# Substitutions in a minibinder against acyl-CoA thioester hydrolase

Target, acyl-CoA thioester hydrolase: MTFTYQVLVRWSDIDSYDHVNNVRYFDYLQEARIAFLSQLMDTTGDYFARYPCVLVSQTVDYLRPILLRHPPYDVDVWVQSVGTTSYTLGSRIVDRSGESEDVYAKAESVIVAVDGRTHAKRVLGDVERAALVQQVAAT

Starting binder: SSIARRTYNREMIEEYLRRLKEKYKKMSDDPDAVIAFFAIVGLEILLRLGLRNSRNLDRLEDALSELRRRYGDLPFEEQEEKFIEMMERIVAAN

In silico complex, binder last:
């Protein structure tokens, strides 16, 4: 099962070359990641209060420049792998407004589970792991 | 009545569990794999009943911890019975 989040490019995201500044790709990926994790298990609660986690590494391949336009771009998010204390999300920014998909960026994000009070690394809870694993099987 | 409701809830939980056993297949006798299977079943049941919220996720986490700690050495079928009882209590609390 692939999750898709729509991102609207804002006028303020555009640099002097009429492209979205590369720094803003991280914002789009973050919004999509938050939405993905939030809908994963609890439609009414704060996922991050229940399952505190931090992004510890992210790589982004910038394939095509994002331009200001309507309609929005899509960000696909999925779970690539699940470890003991961490998991890796895959994502890509795509344009589906035409006949085919145009891929603008690909990313991998490593997320580590932490204790909300001490910020020490923690083992993924059984429910947390199960929810993440279900997203791998769905894809 | 309260008895009729509990009977309905149990039958519903058993039916979802049966369907998910067929779909996901038990992969091994490893206790961690068994707990992972029941975690998946619990999440699917709560989703289908519209009960997947923060409080019920806490209840599910507590149930899985108890299952592992108290019943993890039992045969799968006995763990399954305990899990069904735990899920019944979670559903009944709503």
């Amino acid at each position: 099962m692939t999750f898709t989040y729509q991102v609207l490019v804002r006028w303020s995201d555009i640099d002097s070359y009429d492209h979205v500044n590369n720094v803003r790709y991280f914002d789009y990926l973050q919004e999509a990641r938050i939405a993905f994790l939030s809908q994963l298990m609890d439609t009414t609660g704060d996922y991050f209060a229940r399952y505190p986690c931090v992004l510890v590494s992210q790589t982004v391949d910038y394939l095509r420049p994002i331009l200001l336009r309507h309609p929005p771009y899509d960000v696909d998010v999925w779970v690539q792998s699940v470890g003991t204390t961490s998991y890796t999300l895959g994502s890509r920014i795509v344009d589906r407004s035409g006949e085919s998909e145009d891929v603008y960026a690909k990313a991998e994000s490593v997320i580590v589970a932490v204790d909300g009070r001490t910020h020490a690394k923690r083992v993924l809870g059984d429910v947390e792991r199960a929810a993440l694993v279900q997203q791998v099987a769905a894809t | 009545s309260s008895i009729a409701r509990r009977t309905y809830n149990r039958e519903m939980i058993e039916e979802y569990l049966r369907r998910l056993k067929e779909k996901y297949k038990k992969m091994s006798d490893d206790p961690d794999a068994v707990i992972a299977f029941f975690a998946i079943v619990g999440l699917e049941i709560l989703l289908r009943l519209g009960l997947r919220n923060s409080r019920n996720l806490d209840r599910l986490e507590d149930a899985l911890s108890e299952l592992r700690r108290r019943y993890g050495d039992l045969p799968f079928e006995e763990q399954e019975e305990k899990f069904i009882e735990m899920m019944e209590r979670i559903v009944a609390a709503n």

Nothing here was measured; every structure and outcome is a computed prediction.

## Trial 1

The binder received Y24→T + L57→K + E61→Y. Y24 had grazed target Q134, L57 lay against target M41 and R50, and E61 touched target V127 and hydrogen-bonded to its backbone. Carrying these, the binder was predicted to be far weaker than the starting design, which remained the incumbent. No reliable placement emerged, though lysine beside target R50 may have been unfavorable.

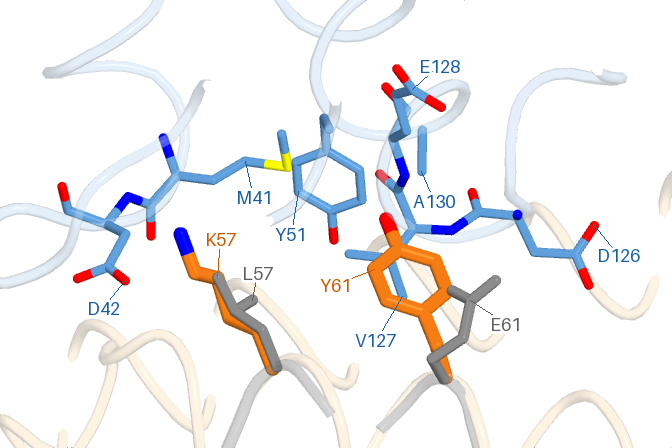
E61→Y + L57→K overlaid on the earlier pose near target M41, Y51 and V127, with old side chains gray, new ones orange and target residues blue. In every panel, a dashed line is a polar contact in that particular model; the text follows the consensus of the predictions, so the two can differ.

## Trial 2

R52→N + L64→Y changed a loop arginine that hydrogen-bonded to the target L40 backbone and touched M41, and a helix 3 leucine that brushed target D126 and V127. With both included, the binder was expected to underperform the incumbent badly. Its position was uncertain; asparagine was perhaps too short to reach that backbone.

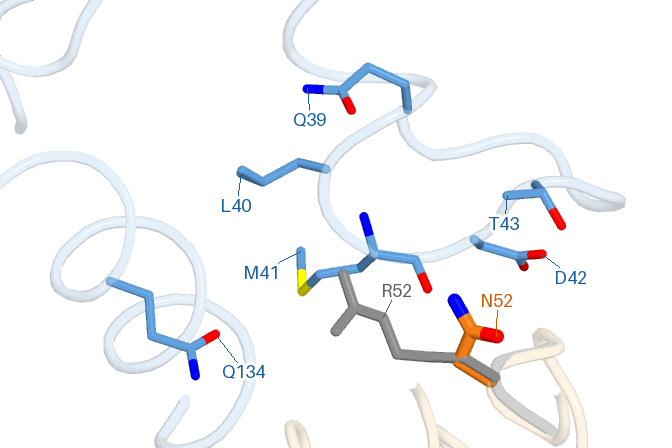
R52→N overlaid on the earlier pose near target L40, M41 and D42.

## Trial 3

E44→M + R68→F replaced the binder's hydrogen-bond partner for target Q134 and its salt-bridge partner for target D126. Engineered into the incumbent, the pair greatly loosened predicted binding. No trustworthy pose resulted, plausibly because neither hydrophobic side chain could reproduce those bonds.

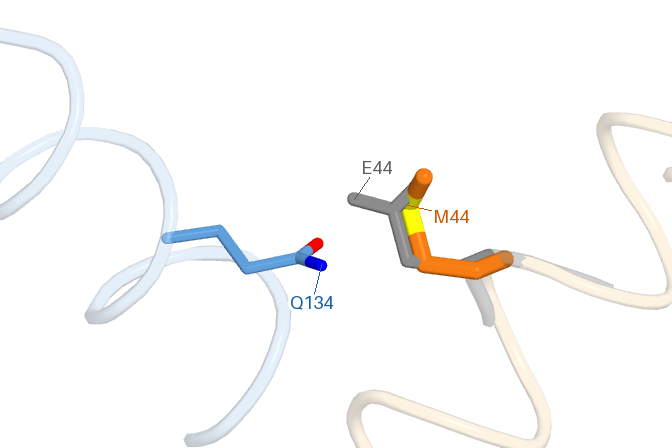
E44→M overlaid on the earlier pose beside target Q134.

## Trial 4

A36→L + I40→M altered binder helix 2, where A36 made no lasting contact and I40 rested on target A130 and Q134. Introducing them greatly raised predicted affinity, and this design became the incumbent.

L36 reached target R129, A130 and V133. M40 kept isoleucine's contacts and added a backbone hydrogen bond with Q134, although binder S54 lost a bond to target R50. Fuller coverage of the target helix probably explained the gain, but the credit could not be divided.

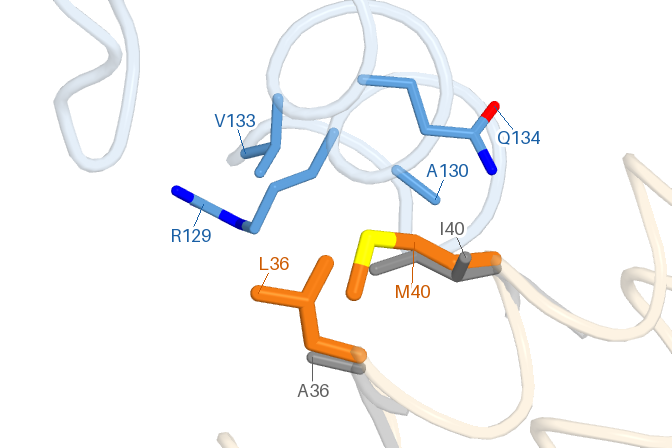
I40→M + A36→L against target R129, A130, V133 and Q134.

## Trial 5

M27→S + I35→S changed a loop residue off the interface and an isoleucine lying against target D126. When they were modeled, the complex was destabilized. S35 hardly reached D126, and although binder A39 now touched it, the salt bridge from binder R68 disappeared. Isoleucine's bulk may have steadied this edge.

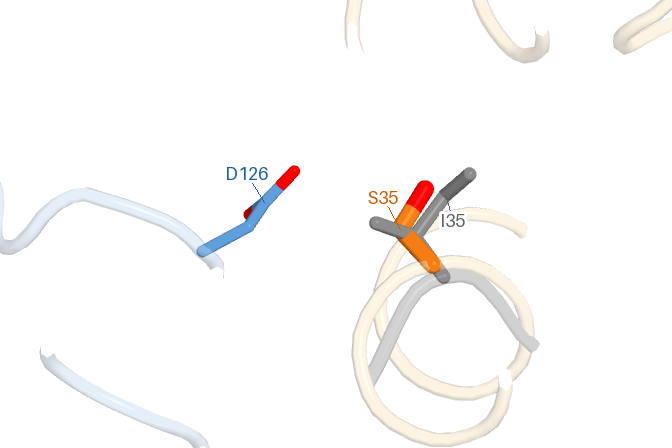
I35→S beside target D126.

## Trial 6

I35→A + M40→F + R52→A altered the binder's contacts with target D126, with A130 and Q134, and with the L40 backbone, respectively. The resulting binder was predicted to be much weaker than the incumbent.

A35 only skimmed D126. F40 lost the Q134 hydrogen bond and reached target V133, which binder L36 relinquished, perhaps through crowding. A52 bonded backbone to backbone with target D42 instead of holding L40.

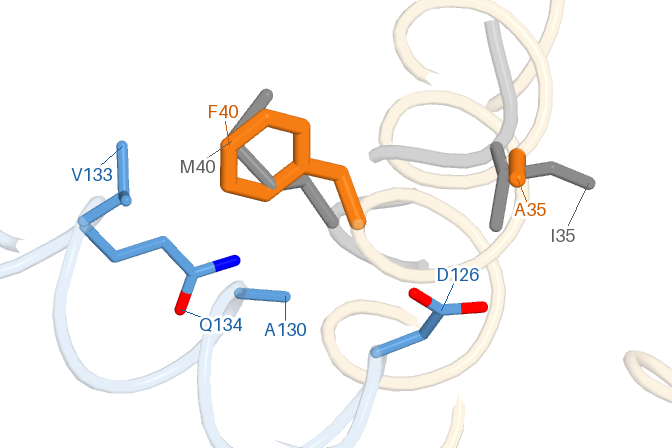
M40→F + I35→A near target D126, A130, V133 and Q134.

## Trial 7

L57→I + E61→P fell in binder helix 3. L57 had touched target M41 and R50; E61 touched target V127 and, in this incumbent, hydrogen-bonded to Y51. With these included, the binder was expected to fall far short of the incumbent.

I57 lost R50, P61 lost Y51, and binder S54 lost its backbone bond to R50. Proline, lacking an amide hydrogen, may have distorted the helix.

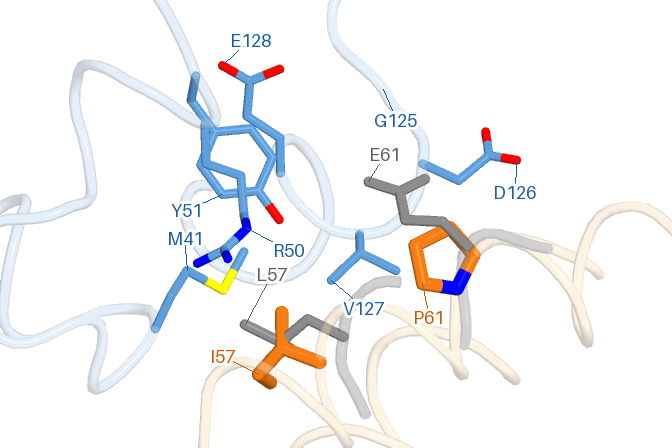
L57→I + E61→P near target M41, R50, Y51 and V127.

## Trial 8

L36→R + S54→W replaced the leucine covering target R129, A130 and V133 and a serine hydrogen-bonded to target D46 and R50. In the incumbent, they loosened predicted binding. R36 retained only R129, setting positive charge against positive charge, while W54 leaned on R50 without serine's bonds. Either change could have been costly.

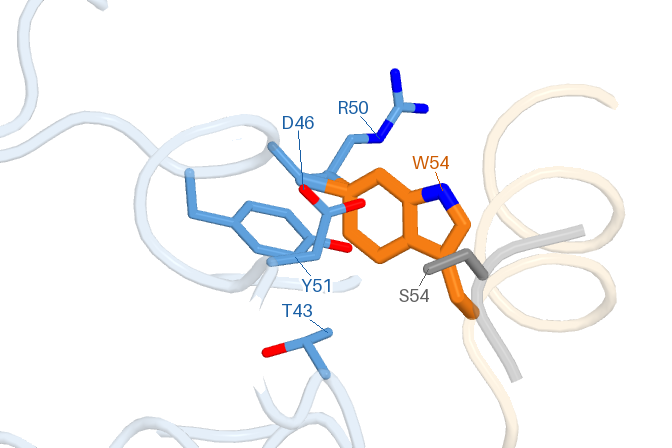
S54→W near target D46, R50 and Y51.

## Trial 9

The binder took L36→E + L43→M + G50→M. L36 had covered target R129, A130 and V133, L43 touched target V127, A130 and A131, and G50 had no stable partner. Introducing these lowered predicted affinity.

E36 formed a salt bridge with R129 but left A130, and binder M40 lost its Q134 bond. M43 kept leucine's partners, and M50 found none. With both charges tried, position 36 seemed to prefer hydrophobic coverage, though neither test was isolated.

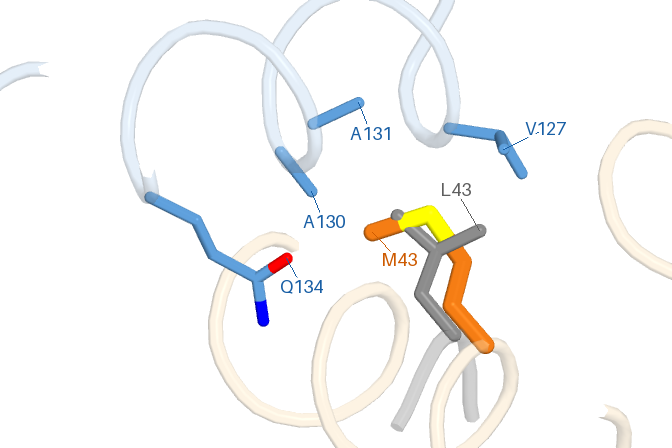
L43→M against target V127, A130 and A131.

## Trial 10

E11→I + M40→I + R52→F changed a noncontacting helix 1 residue, the methionine on target A130 and Q134, and the arginine bonded to the target L40 backbone. In the model, the complex was destabilized. I40 kept its packing, and F52 settled against target M41 and D42, but the hydrogen bonds to Q134 and L40 were gone, a likely cause.

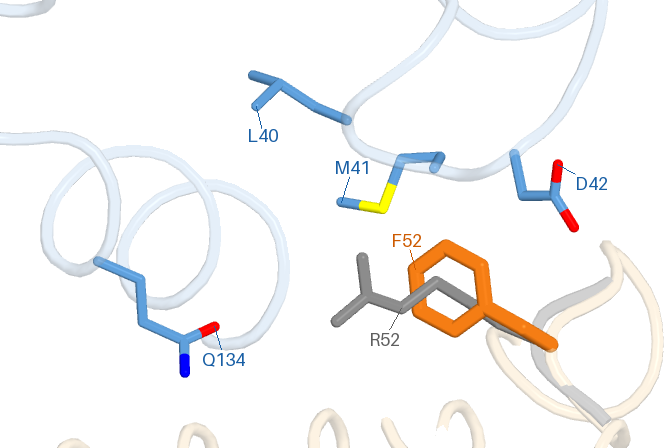
R52→F near target L40, M41 and D42.

## Trial 11

L51→F + R52→F altered neighbors in the binder loop, of which only R52 had engaged the target, at the L40 backbone. Carrying both, the binder was predicted to be weaker than the incumbent. F51 stayed off the target, and F52 touched target M41. Nonpolar contact apparently did not compensate for the hydrogen bond, though F51 could have disturbed the loop.

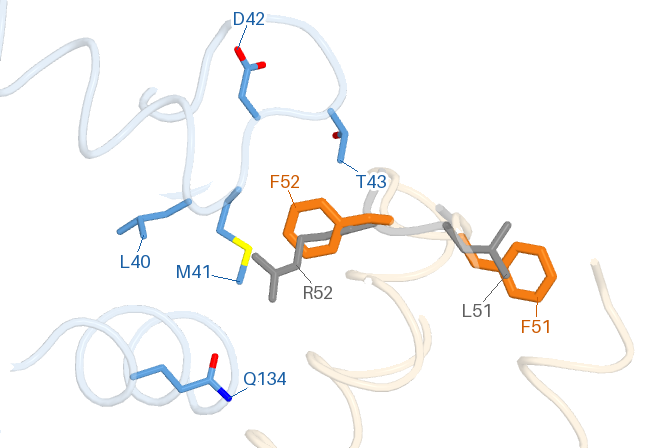
R52→F + L51→F near target L40, M41 and D42.

## Trial 12

L43→F + L51→V + D58→K changed the leucine on target V127, A130 and A131, a noncontacting loop residue, and the aspartate salt-bridged to target R50. With these included, the binder was expected to trail the incumbent by a wide margin.

F43 exchanged A130 for target M41. K58 scarcely met R50, and binder L57 lost it too. Reversing the charge opposite an arginine probably hurt, and the bulky ring may have contributed.

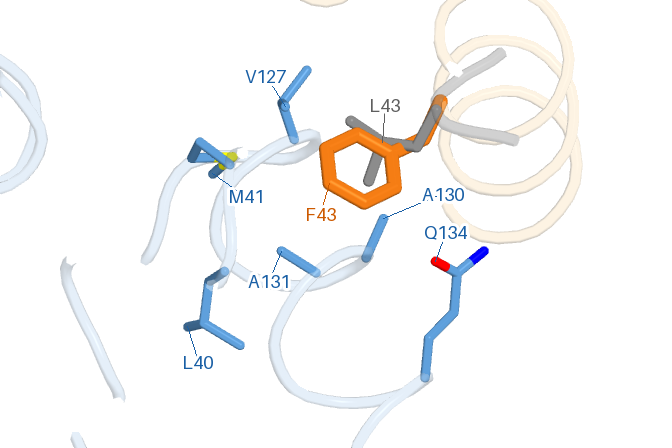
L43→F among target M41, V127, A130 and A131.

## Trial 13

A39→Q + M40→N + G50→N came next. Binder A39 had lightly touched target D126 and A130, M40 engaged A130 and Q134, and G50 lay off the interface. Engineered into the incumbent, they sharply loosened predicted binding. The binder could not be placed with confidence; polar side chains may have suited the surface around A130 poorly.

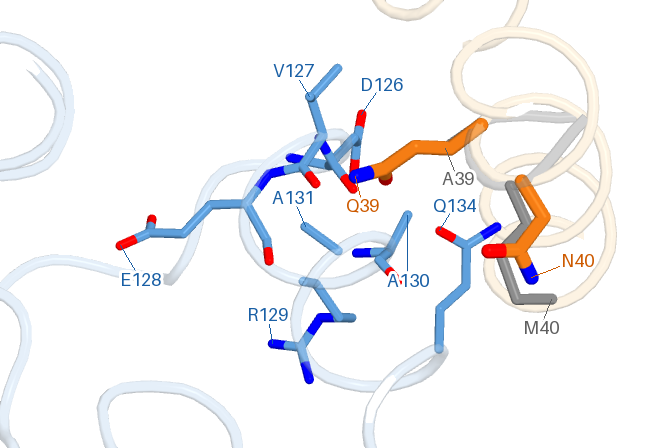
M40→N + A39→Q overlaid on the earlier pose near target D126, A130 and Q134.

## Trial 14

L47→K + R52→Y + E61→D changed a noncontacting helix 2 leucine, the arginine bonded to the target L40 backbone, and the glutamate engaging target Y51 and V127. Introducing them raised predicted affinity, and all were carried forward in the new incumbent.

K47 hydrogen-bonded to target Q134. Y52 preserved the L40 bond, presumably through the hydroxyl that phenylalanine lacked. D61 kept V127 but lost Y51 and sat near the like-charged target D126, so it may merely have been tolerated. Binder L43 shifted from V127 to Q134, and L57 from R50 to V127. No substitution could be credited alone.

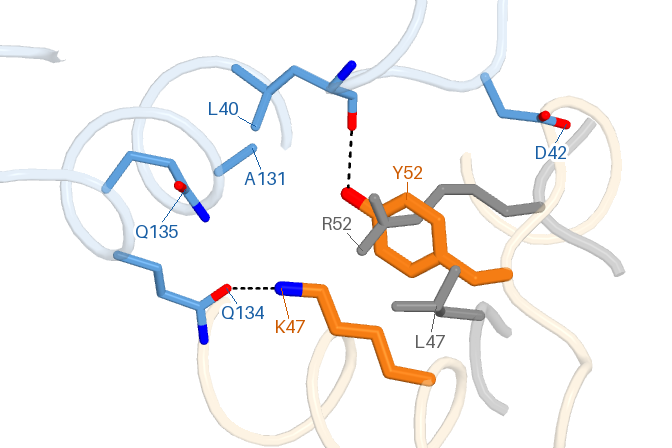
R52→Y + L47→K near target L40, D42 and Q134.

## Trial 15

V34→I + R89→E + I90→V altered binder residues in helices 2 and 4 without persistent target contacts. When they were modeled, the complex was essentially unaffected, and the incumbent stayed. The replacements likewise remained clear of the target.

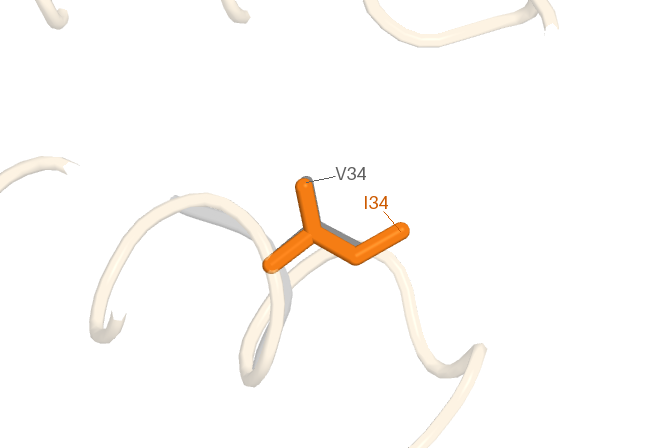
V34→I, with no target residue close enough to show.

## Trial 16

L43→S + D58→E + D61→M changed binder residues touching target A130, A131 and Q134, salt-bridging R50, and touching V127, respectively. Carrying them, the binder was predicted to be far weaker than the incumbent. No dependable pose was obtained. Since E58 conserved the charge, removing leucine's hydrophobic bulk was a plausible but unproven cause.

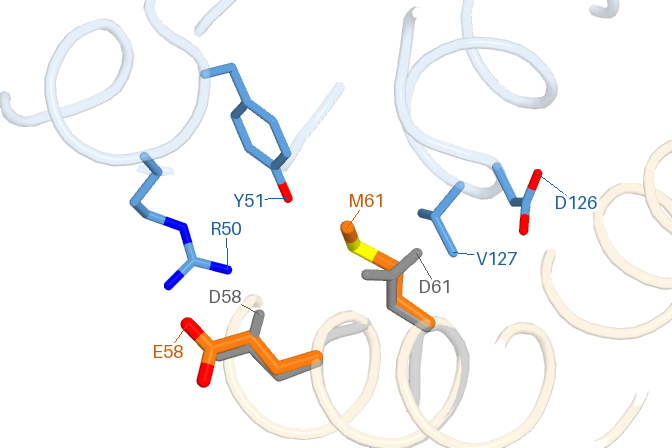
D61→M + D58→E overlaid on the earlier pose near target R50, D126 and V127.

## Trial 17

N9→D + Y16→R lay in binder helix 1, away from the interface. With both included, the binder was expected to track the incumbent closely, and they were not kept. Neither new charge met the target, which probably explained the indifference.

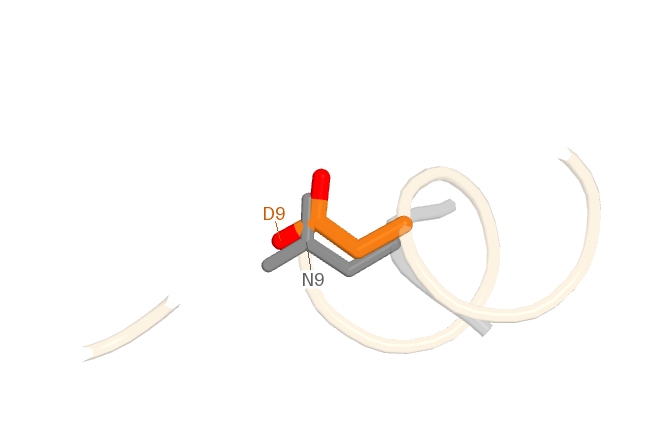
N9→D, with no target residue near enough to draw.

## Trial 18

D58→S + L60→I replaced the binder's salt-bridge partner for target R50 and a leucine resting on target V127. In the incumbent, they loosened predicted binding. I60 still touched V127, and binder D61 gained a hydrogen bond to target Y51, but S58 only grazed R50. The missing salt bridge was the likeliest explanation.

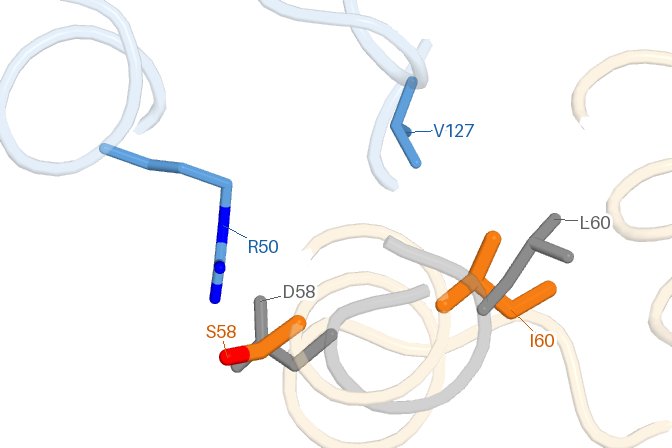
L60→I + D58→S near target R50 and V127.

## The final design

The best design came from trial 14 and carried A36→L + I40→M + L47→K + R52→Y + E61→D. Its interface was confidently modeled, and it was predicted to bind far better than the start.

Final binder: SSIARRTYNREMIEEYLRRLKEKYKKMSDDPDAVILFFAMVGLEILKRLGLYNSRNLDRLDDALSELRRRYGDLPFEEQEEKFIEMMERIVAAN

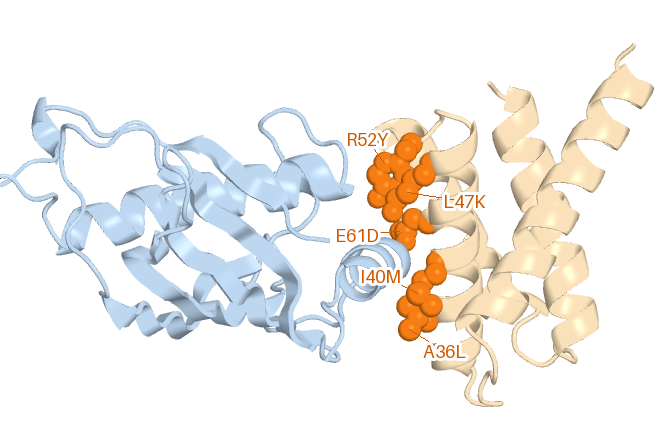
The final complex, with the target pale blue, the binder pale orange and side chains differing from the start as orange spheres.

## What the target wants

The predictions favored hydrophobic, nonaromatic side chains along the target's D126–Q134 helix: binder I35 against D126, L36 over R129 and A130, and M40 and L43 around A130 and Q134. Binder L57 and L60 covered target V127, with L57 also reaching M41.

Around that core, they favored specific polar partners: binder D58 for target R50, R68 for target D126, K47 for target Q134, and a long hydrogen-bond donor at 52, tyrosine or arginine, for the target L40 backbone.

Designs fared worse with small residues at binder position 35, charge at 36, phenylalanine or short polar residues at 40 and 43, tryptophan at 54, loss of the acid at 58, or proline in helix 3. Substitutions confined to noncontacting positions changed little. Because every trial combined substitutions, these preferences remain inferences.